# Mutations at the interface of a nanobody and a DUF721 protein

The target is a DUF721 domain-containing protein from a Bacteroidota bacterium.

Target sequence: MSDIKPLGKVLEDLLQMYRLKSKVNEVNLTRDWEAIVGPLIAKKTEKIVLKNGVLHITISSAPLKQELRYSKDQILSLIEERFGKGYVTGLEVH

Starting nanobody, numbered sequentially along the chain: EVQLVESGGGLVQAGGSLRLSCVASGITSGLFSMAWYRQPPGNERDWVATISASGTSYADSVKGRFTVSRDNAKNTLYLQMNSLEPEDTATYYCWDLWYQIWGQGTLVTVSS

Every structure and binding outcome described here is computed rather than measured.

## Gly30→Thr

The first variant puts threonine in place of Gly30, which lies in the binder's CDR1 loop and only grazes target Gln74. The mutation is predicted to be severely damaging. No reliable binding pose emerges, perhaps because the loop, with its present neighbouring residues, cannot accommodate a branched side chain.

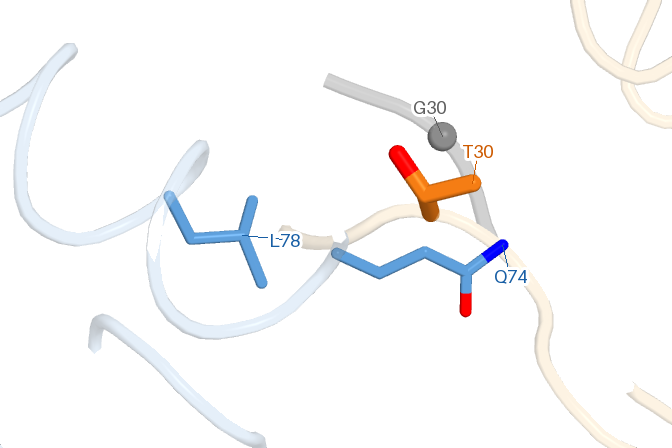
Threonine in place of Gly30, with the old residue gray, the new one orange, and target Gln74 and Leu78 blue. These views use one predicted model apiece and draw its polar contacts as dashes; only those that persist from model to model count as bonds in the text.

## Tyr99→Gly

Binder Tyr99, in CDR3, hydrogen-bonds to the backbone of target Ile36 and rests against Val37 and Gly38. With glycine in its place, the variant comes out far behind in the prediction and cannot be docked with confidence. Glycine removes the ring and may also make the loop too flexible.

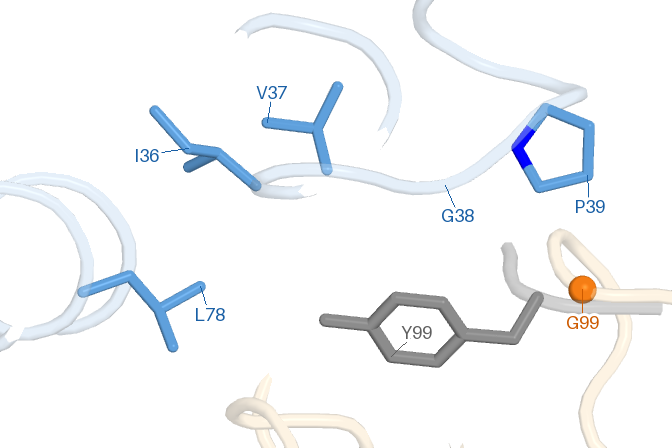
Glycine in place of Tyr99, overlaid on the earlier pose beside target Ile36 through Pro39 and Leu78.

## Gly30→Thr, Leu97→Gln, Tyr99→Arg

This variant combines threonine in place of Gly30, glutamine in place of Leu97 and arginine in place of Tyr99. The old residues meet target Gln74, Leu40 and the Ile36 to Gly38 stretch, respectively. The combination is predicted to be highly damaging. It yields no dependable pose, and no single mutation can be blamed.

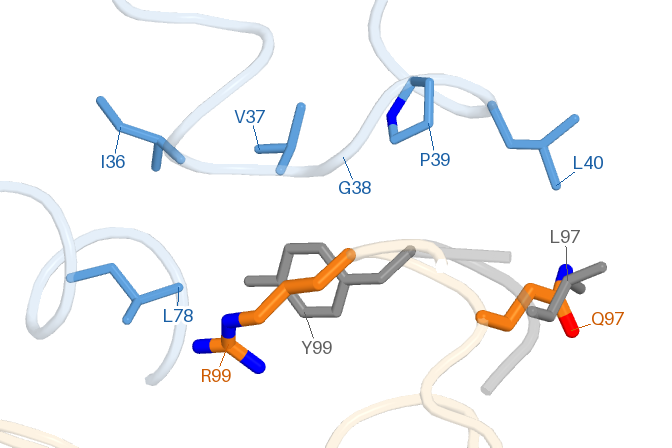
Arginine in place of Tyr99 and glutamine in place of Leu97, with target Ile36 through Leu40 and Leu78.

## Ser29→Ile

Isoleucine in place of Ser29 alters a CDR1 residue that touches target Leu78 and hydrogen-bonds to Glu81 through both backbone and side chain. The variant falls far behind in the prediction, with no convincing complex. A bulky hydrocarbon probably suits the neighbouring carboxylate less well than a small hydroxyl does.

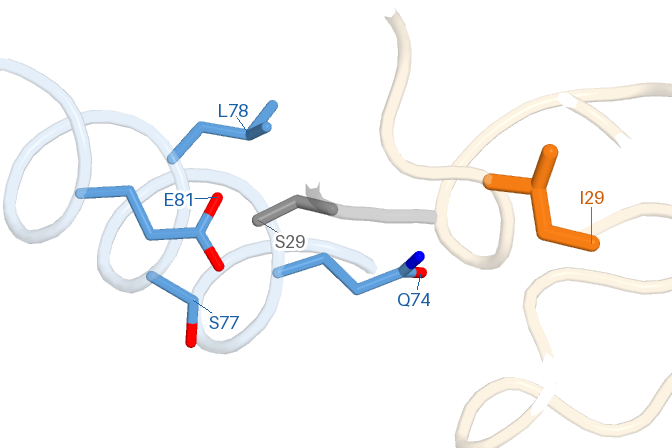
Isoleucine in place of Ser29, overlaid on the earlier pose near target Gln74, Ser77, Leu78 and Glu81.

## Leu97→Gln

Glutamine in place of Leu97 now appears alone, at a CDR3 position that leans on target Leu40. It is predicted to be advantageous, and this variant becomes the running best. Gln97 keeps the Leu40 contact, while binder Ser33 loses a hydrogen bond to target Glu67. These contacts do not explain the gain.

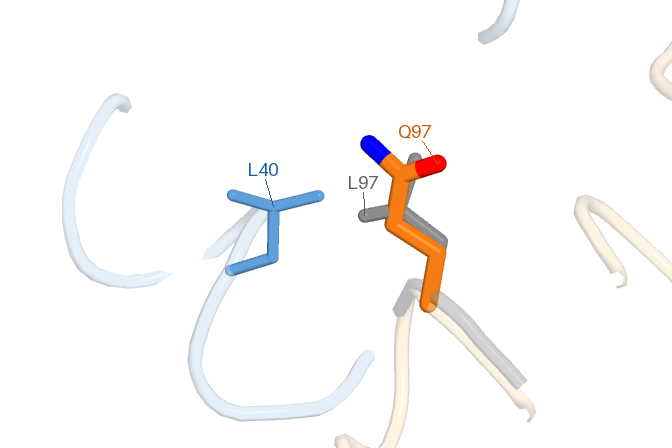
Glutamine in place of Leu97, beside target Leu40.

## Ser33→Phe, Ala53→Gly, Gln97→Leu

Here the binder carries phenylalanine in place of Ser33, glycine in place of Ala53 and leucine in place of Gln97. In the running best, Ser33 brushes target Glu67 and Gln97 meets target Leu40, while Ala53, in CDR2, touches target Tyr70 and bonds through its backbone to Glu67. The variant comes out far behind in the prediction, its placement uncertain. Crowding by phenylalanine or a looser CDR2 could add to the cost of undoing Gln97.

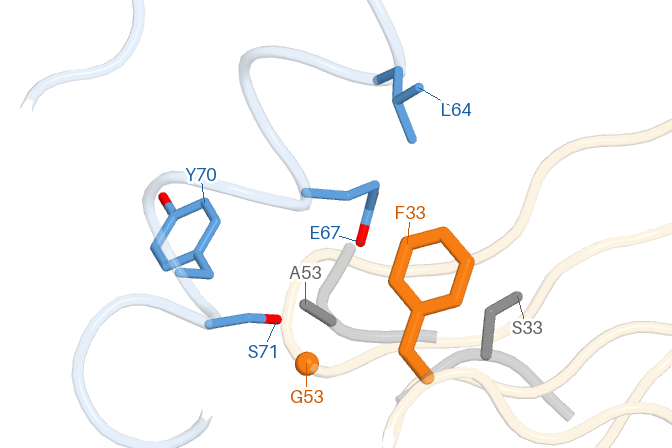
Glycine in place of Ala53 and phenylalanine in place of Ser33, with target Leu64, Glu67, Tyr70 and Ser71.

## Gly30→Thr, Phe32→Thr, Tyr99→Arg

Threonine in place of Gly30 and arginine in place of Tyr99 return, joined by threonine in place of Phe32. The CDR1 phenylalanine lies against target Ser71, Gln74 and Leu78, the glycine grazes Gln74, and the tyrosine meets Ile36 through Gly38. The variant comes out ahead in the prediction, and all three mutations join Gln97 in the running best.

Thr30 now nestles against target Gln74, Ser77 and Leu78, hydrogen-bonding to Ser77 and Glu81. Thr32 makes no lasting contact, and Arg99 only skims the target. Binder Thr28 gains contact with target Arg82, and binder Ala53 with target Ser71, while binder Ser29 leaves target Leu78.

Only Thr32 distinguishes this design from the earlier variant carrying Thr30, Gln97 and Arg99, so it is decisive in this setting. Removing the ring plausibly lets Thr30 settle onto the same patch of helix.

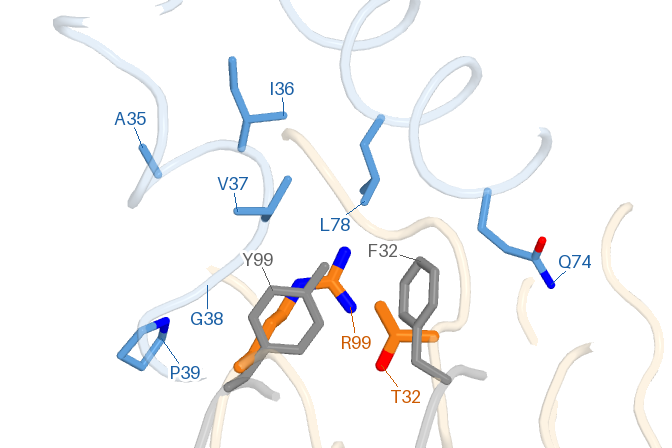
Arginine in place of Tyr99 and threonine in place of Phe32, with target Ala35 through Pro39, Gln74 and Leu78.

## Thr28→His, Ser29→Lys, Arg99→Gln

The mutations are histidine in place of Thr28, lysine in place of Ser29 and glutamine in place of Arg99. Thr28 bonds to the backbone of target Ala35 and touches Arg82, Ser29's backbone bonds to target Glu81, and Arg99 skims target Gly38, Pro39 and Leu78. The set is predicted to be severely damaging and gives no trustworthy pose. Larger CDR1 side chains may disturb the fit, though their effect is not isolated.

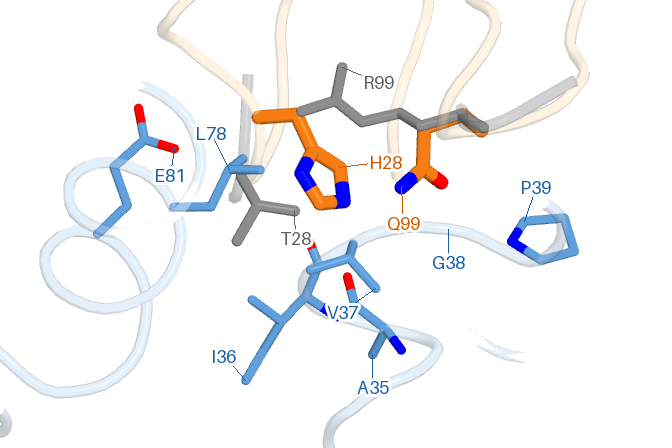
Histidine in place of Thr28 and glutamine in place of Arg99, overlaid on the earlier pose near target Ala35 through Pro39, Leu78 and Glu81.

## Ser29→Ala, Ser33→Asn, Trp98→Met

This variant has alanine in place of Ser29, asparagine in place of Ser33 and methionine in place of Trp98. The serines adjoin target Glu81 and Glu67, respectively, while Trp98, in CDR3, sits among target Ile41, Leu68, Ser71, Gln74, Ile75 and Leu78. The prediction puts the variant far behind, without a settled binding mode. Losing the indole is a likely contributor.

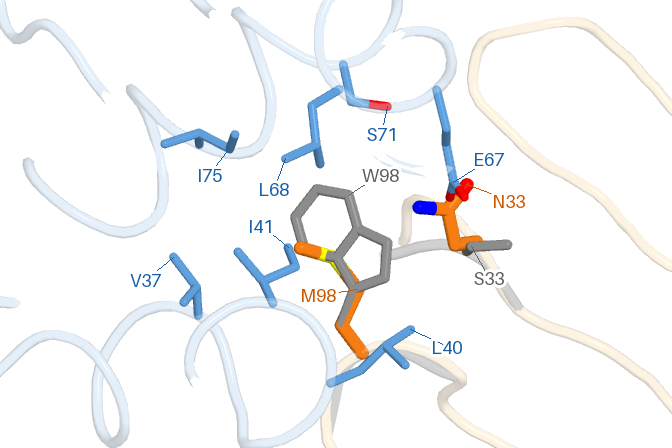
Methionine in place of Trp98 and asparagine in place of Ser33, overlaid on the earlier pose near target Ile41, Glu67, Leu68 and Ile75.

## Ser29→Asn, Ala53→His, Gln100→Trp

Next come asparagine in place of Ser29, histidine in place of Ala53 and tryptophan in place of Gln100. On the target, the serine meets Glu81, the alanine Tyr70 and Ser71, and the CDR3 glutamine Pro39 and Leu40. Together the mutations are predicted to be highly damaging, leaving the pose unresolved. Each adds bulk, so crowding is plausible at any of the sites.

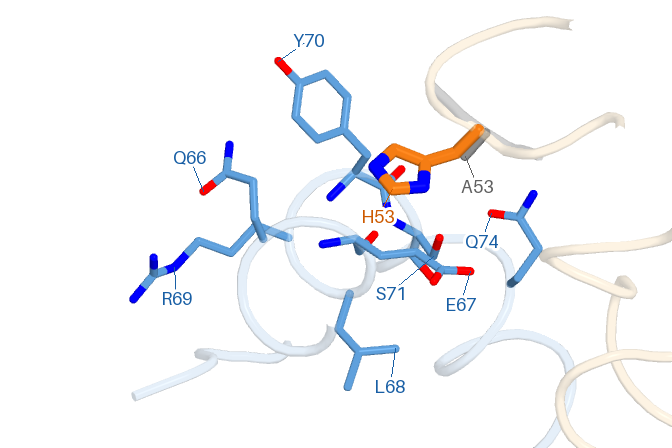
Histidine in place of Ala53, overlaid on the earlier pose beside target Gln66 through Ser71 and Gln74.

## Trp98→Val

Besides filling a largely hydrophobic pocket, binder Trp98 hydrogen-bonds to target Glu67 and pairs backbone to backbone with Leu40. Valine in place of Trp98 comes out far behind in the prediction, and no credible complex forms. Valine is probably too short to span the pocket, and its side chain cannot donate a hydrogen bond.

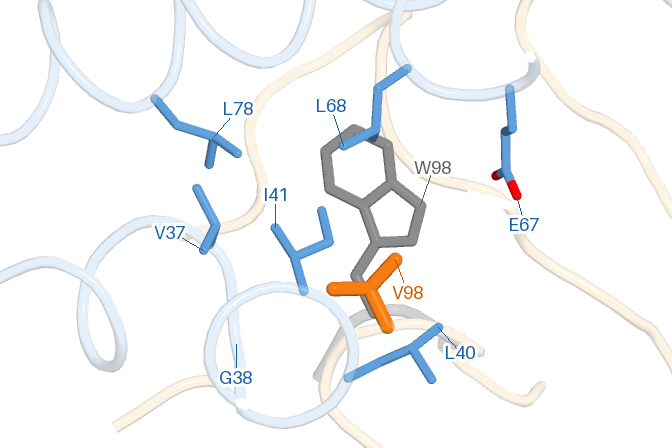
Valine in place of Trp98, overlaid on the earlier pose among target Leu40, Ile41, Glu67, Leu68 and Leu78.

## Thr30→Asn

Asparagine in place of Thr30 changes the binder residue that bonds to target Ser77 and Glu81 and touches Gln74 and Leu78. The mutation is predicted to be severely damaging, with no secure placement on the target. Polarity alone seems insufficient, since a flat amide cannot reproduce threonine's compact pairing of hydroxyl and methyl.

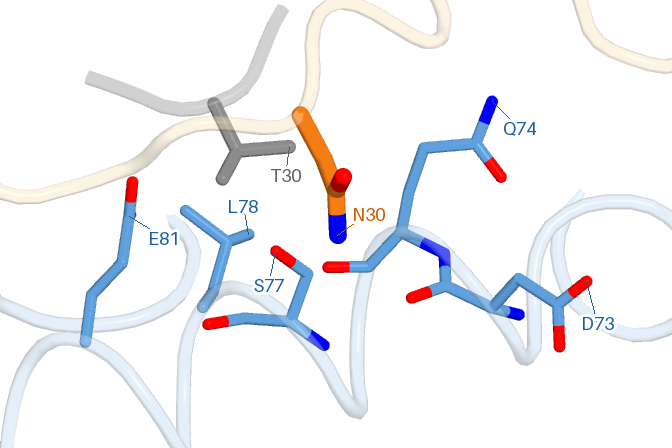
Asparagine in place of Thr30, overlaid on the earlier pose near target Gln74, Ser77, Leu78 and Glu81.

## Thr30→Gly, Ser33→Val, Gln100→Glu

The binder receives glycine in place of Thr30, valine in place of Ser33 and glutamate in place of Gln100. On the target, the threonine grips the helix around Ser77, the serine brushes Glu67, and the glutamine covers Pro39 and Leu40. The variant comes out far behind in the prediction. Val33 presses against target Glu67 and Glu100 adds a salt bridge to target Lys43, but Gly30 merely grazes target Gln74. The new contacts apparently fail to compensate.

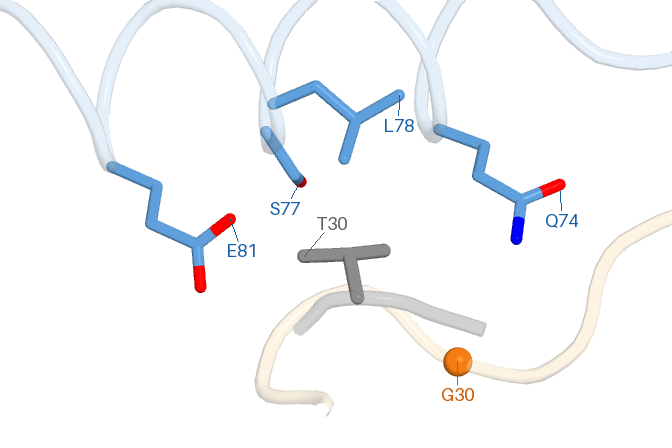
Glycine in place of Thr30, with target Gln74, Ser77, Leu78 and Glu81.

## Thr28→Trp

Binder Thr28 bonds to the backbone of target Ala35 and rests on Arg82. Tryptophan in its place is predicted to be strongly damaging. Trp28 contacts target Ala35, Glu81 and Arg82 and bonds through its backbone to Glu81, but the Ala35 hydrogen bond disappears. A well-placed hydroxyl may matter more here than added surface.

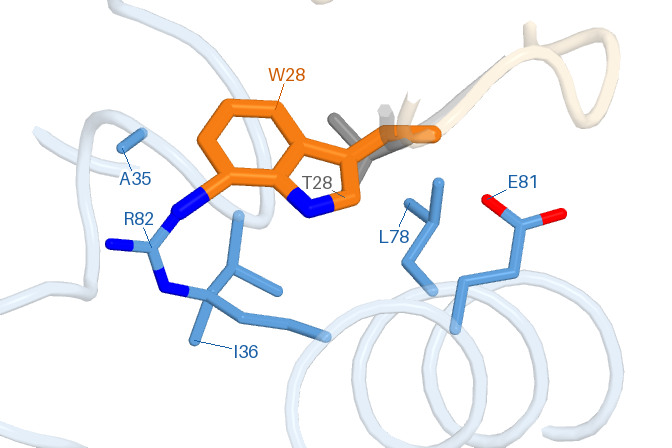
Tryptophan in place of Thr28, with target Ala35, Ile36, Leu78, Glu81 and Arg82.

## Thr30→Gly

Glycine in place of Thr30, now alone, removes the side chain that bonds to target Ser77 and Glu81. The variant comes out behind in the prediction. Gly30 offers only a backbone hydrogen bond to target Gln74, and binder Thr28 loses target Arg82, which supports an anchoring role for Thr30. The setback is smaller than with Val33 and Glu100 present, suggesting that one or both carry a cost.

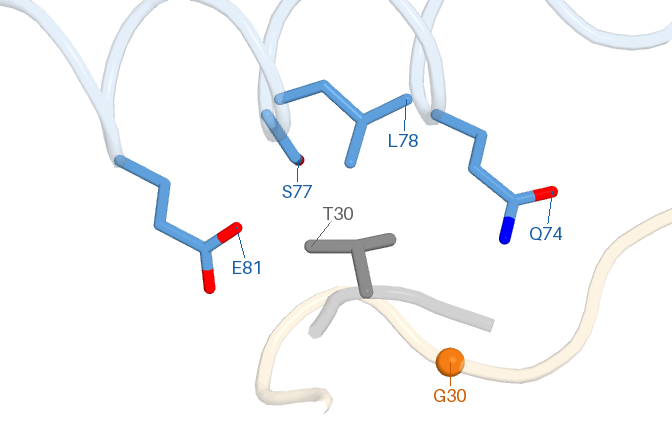
Glycine in place of Thr30 as a single mutation, beside target Gln74, Ser77, Leu78 and Glu81.

## Ser33→Gly

Glycine in place of Ser33 trims a CDR1 residue that scarcely reaches target Glu67. The mutation is predicted to be damaging. Gly33 has no persistent contact, and although binder Ala53 and Ser54 gain hydrogen bonds to Glu67, binder Trp98 loses its own. Thr30 also loses its backbone bond to target Glu81, and Thr28 parts from target Arg82. Serine may therefore help position the binding loops.

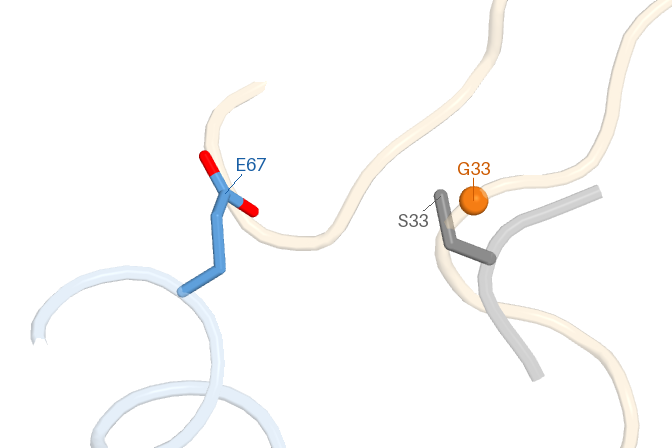
Glycine in place of Ser33, beside target Glu67.

## The overall best design

The best design carries threonine in place of both Gly30 and Phe32, glutamine in place of Leu97 and arginine in place of Tyr99. It comes out far ahead of the starting nanobody in the prediction, with moderate confidence in its modelled interface.

Final sequence: EVQLVESGGGLVQAGGSLRLSCVASGITSTLTSMAWYRQPPGNERDWVATISASGTSYADSVKGRFTVSRDNAKNTLYLQMNSLEPEDTATYYCWDQWRQIWGQGTLVTVSS

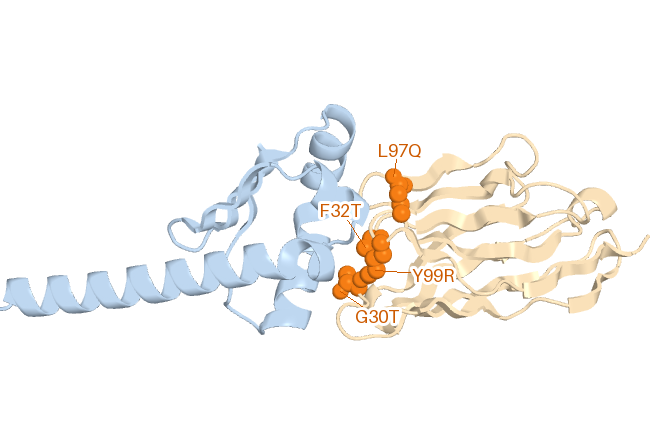
The final complex, with the target pale blue, the binder pale orange and side chains that differ from the start as orange spheres.

## What this target wants from a binder

The predictions favor two anchors. Tryptophan at binder position 98 fills the pocket lined by target Ile41, Leu68, Ile75 and Leu78 while bonding to Glu67. Threonine at binder position 30 bonds to target Ser77 and Glu81, but helps only in designs that also have threonine in place of Phe32.

Around these anchors, the favored binder keeps small residues: Thr28 by target Ala35, Ser29 by target Glu81, Ser33 by target Glu67 and Ala53 against target Tyr70. Glutamines at binder positions 97 and 100 rest on target Leu40, and position 99 can hold arginine in the final setting.

The predictions argue against shrinking Trp98, adding hydrophobic bulk at binder position 28 or 29, placing asparagine at 30, or putting glycine at 30, 33 or 99. They favor preserving the fit and hydrogen bonds of the anchors over simply adding contacts.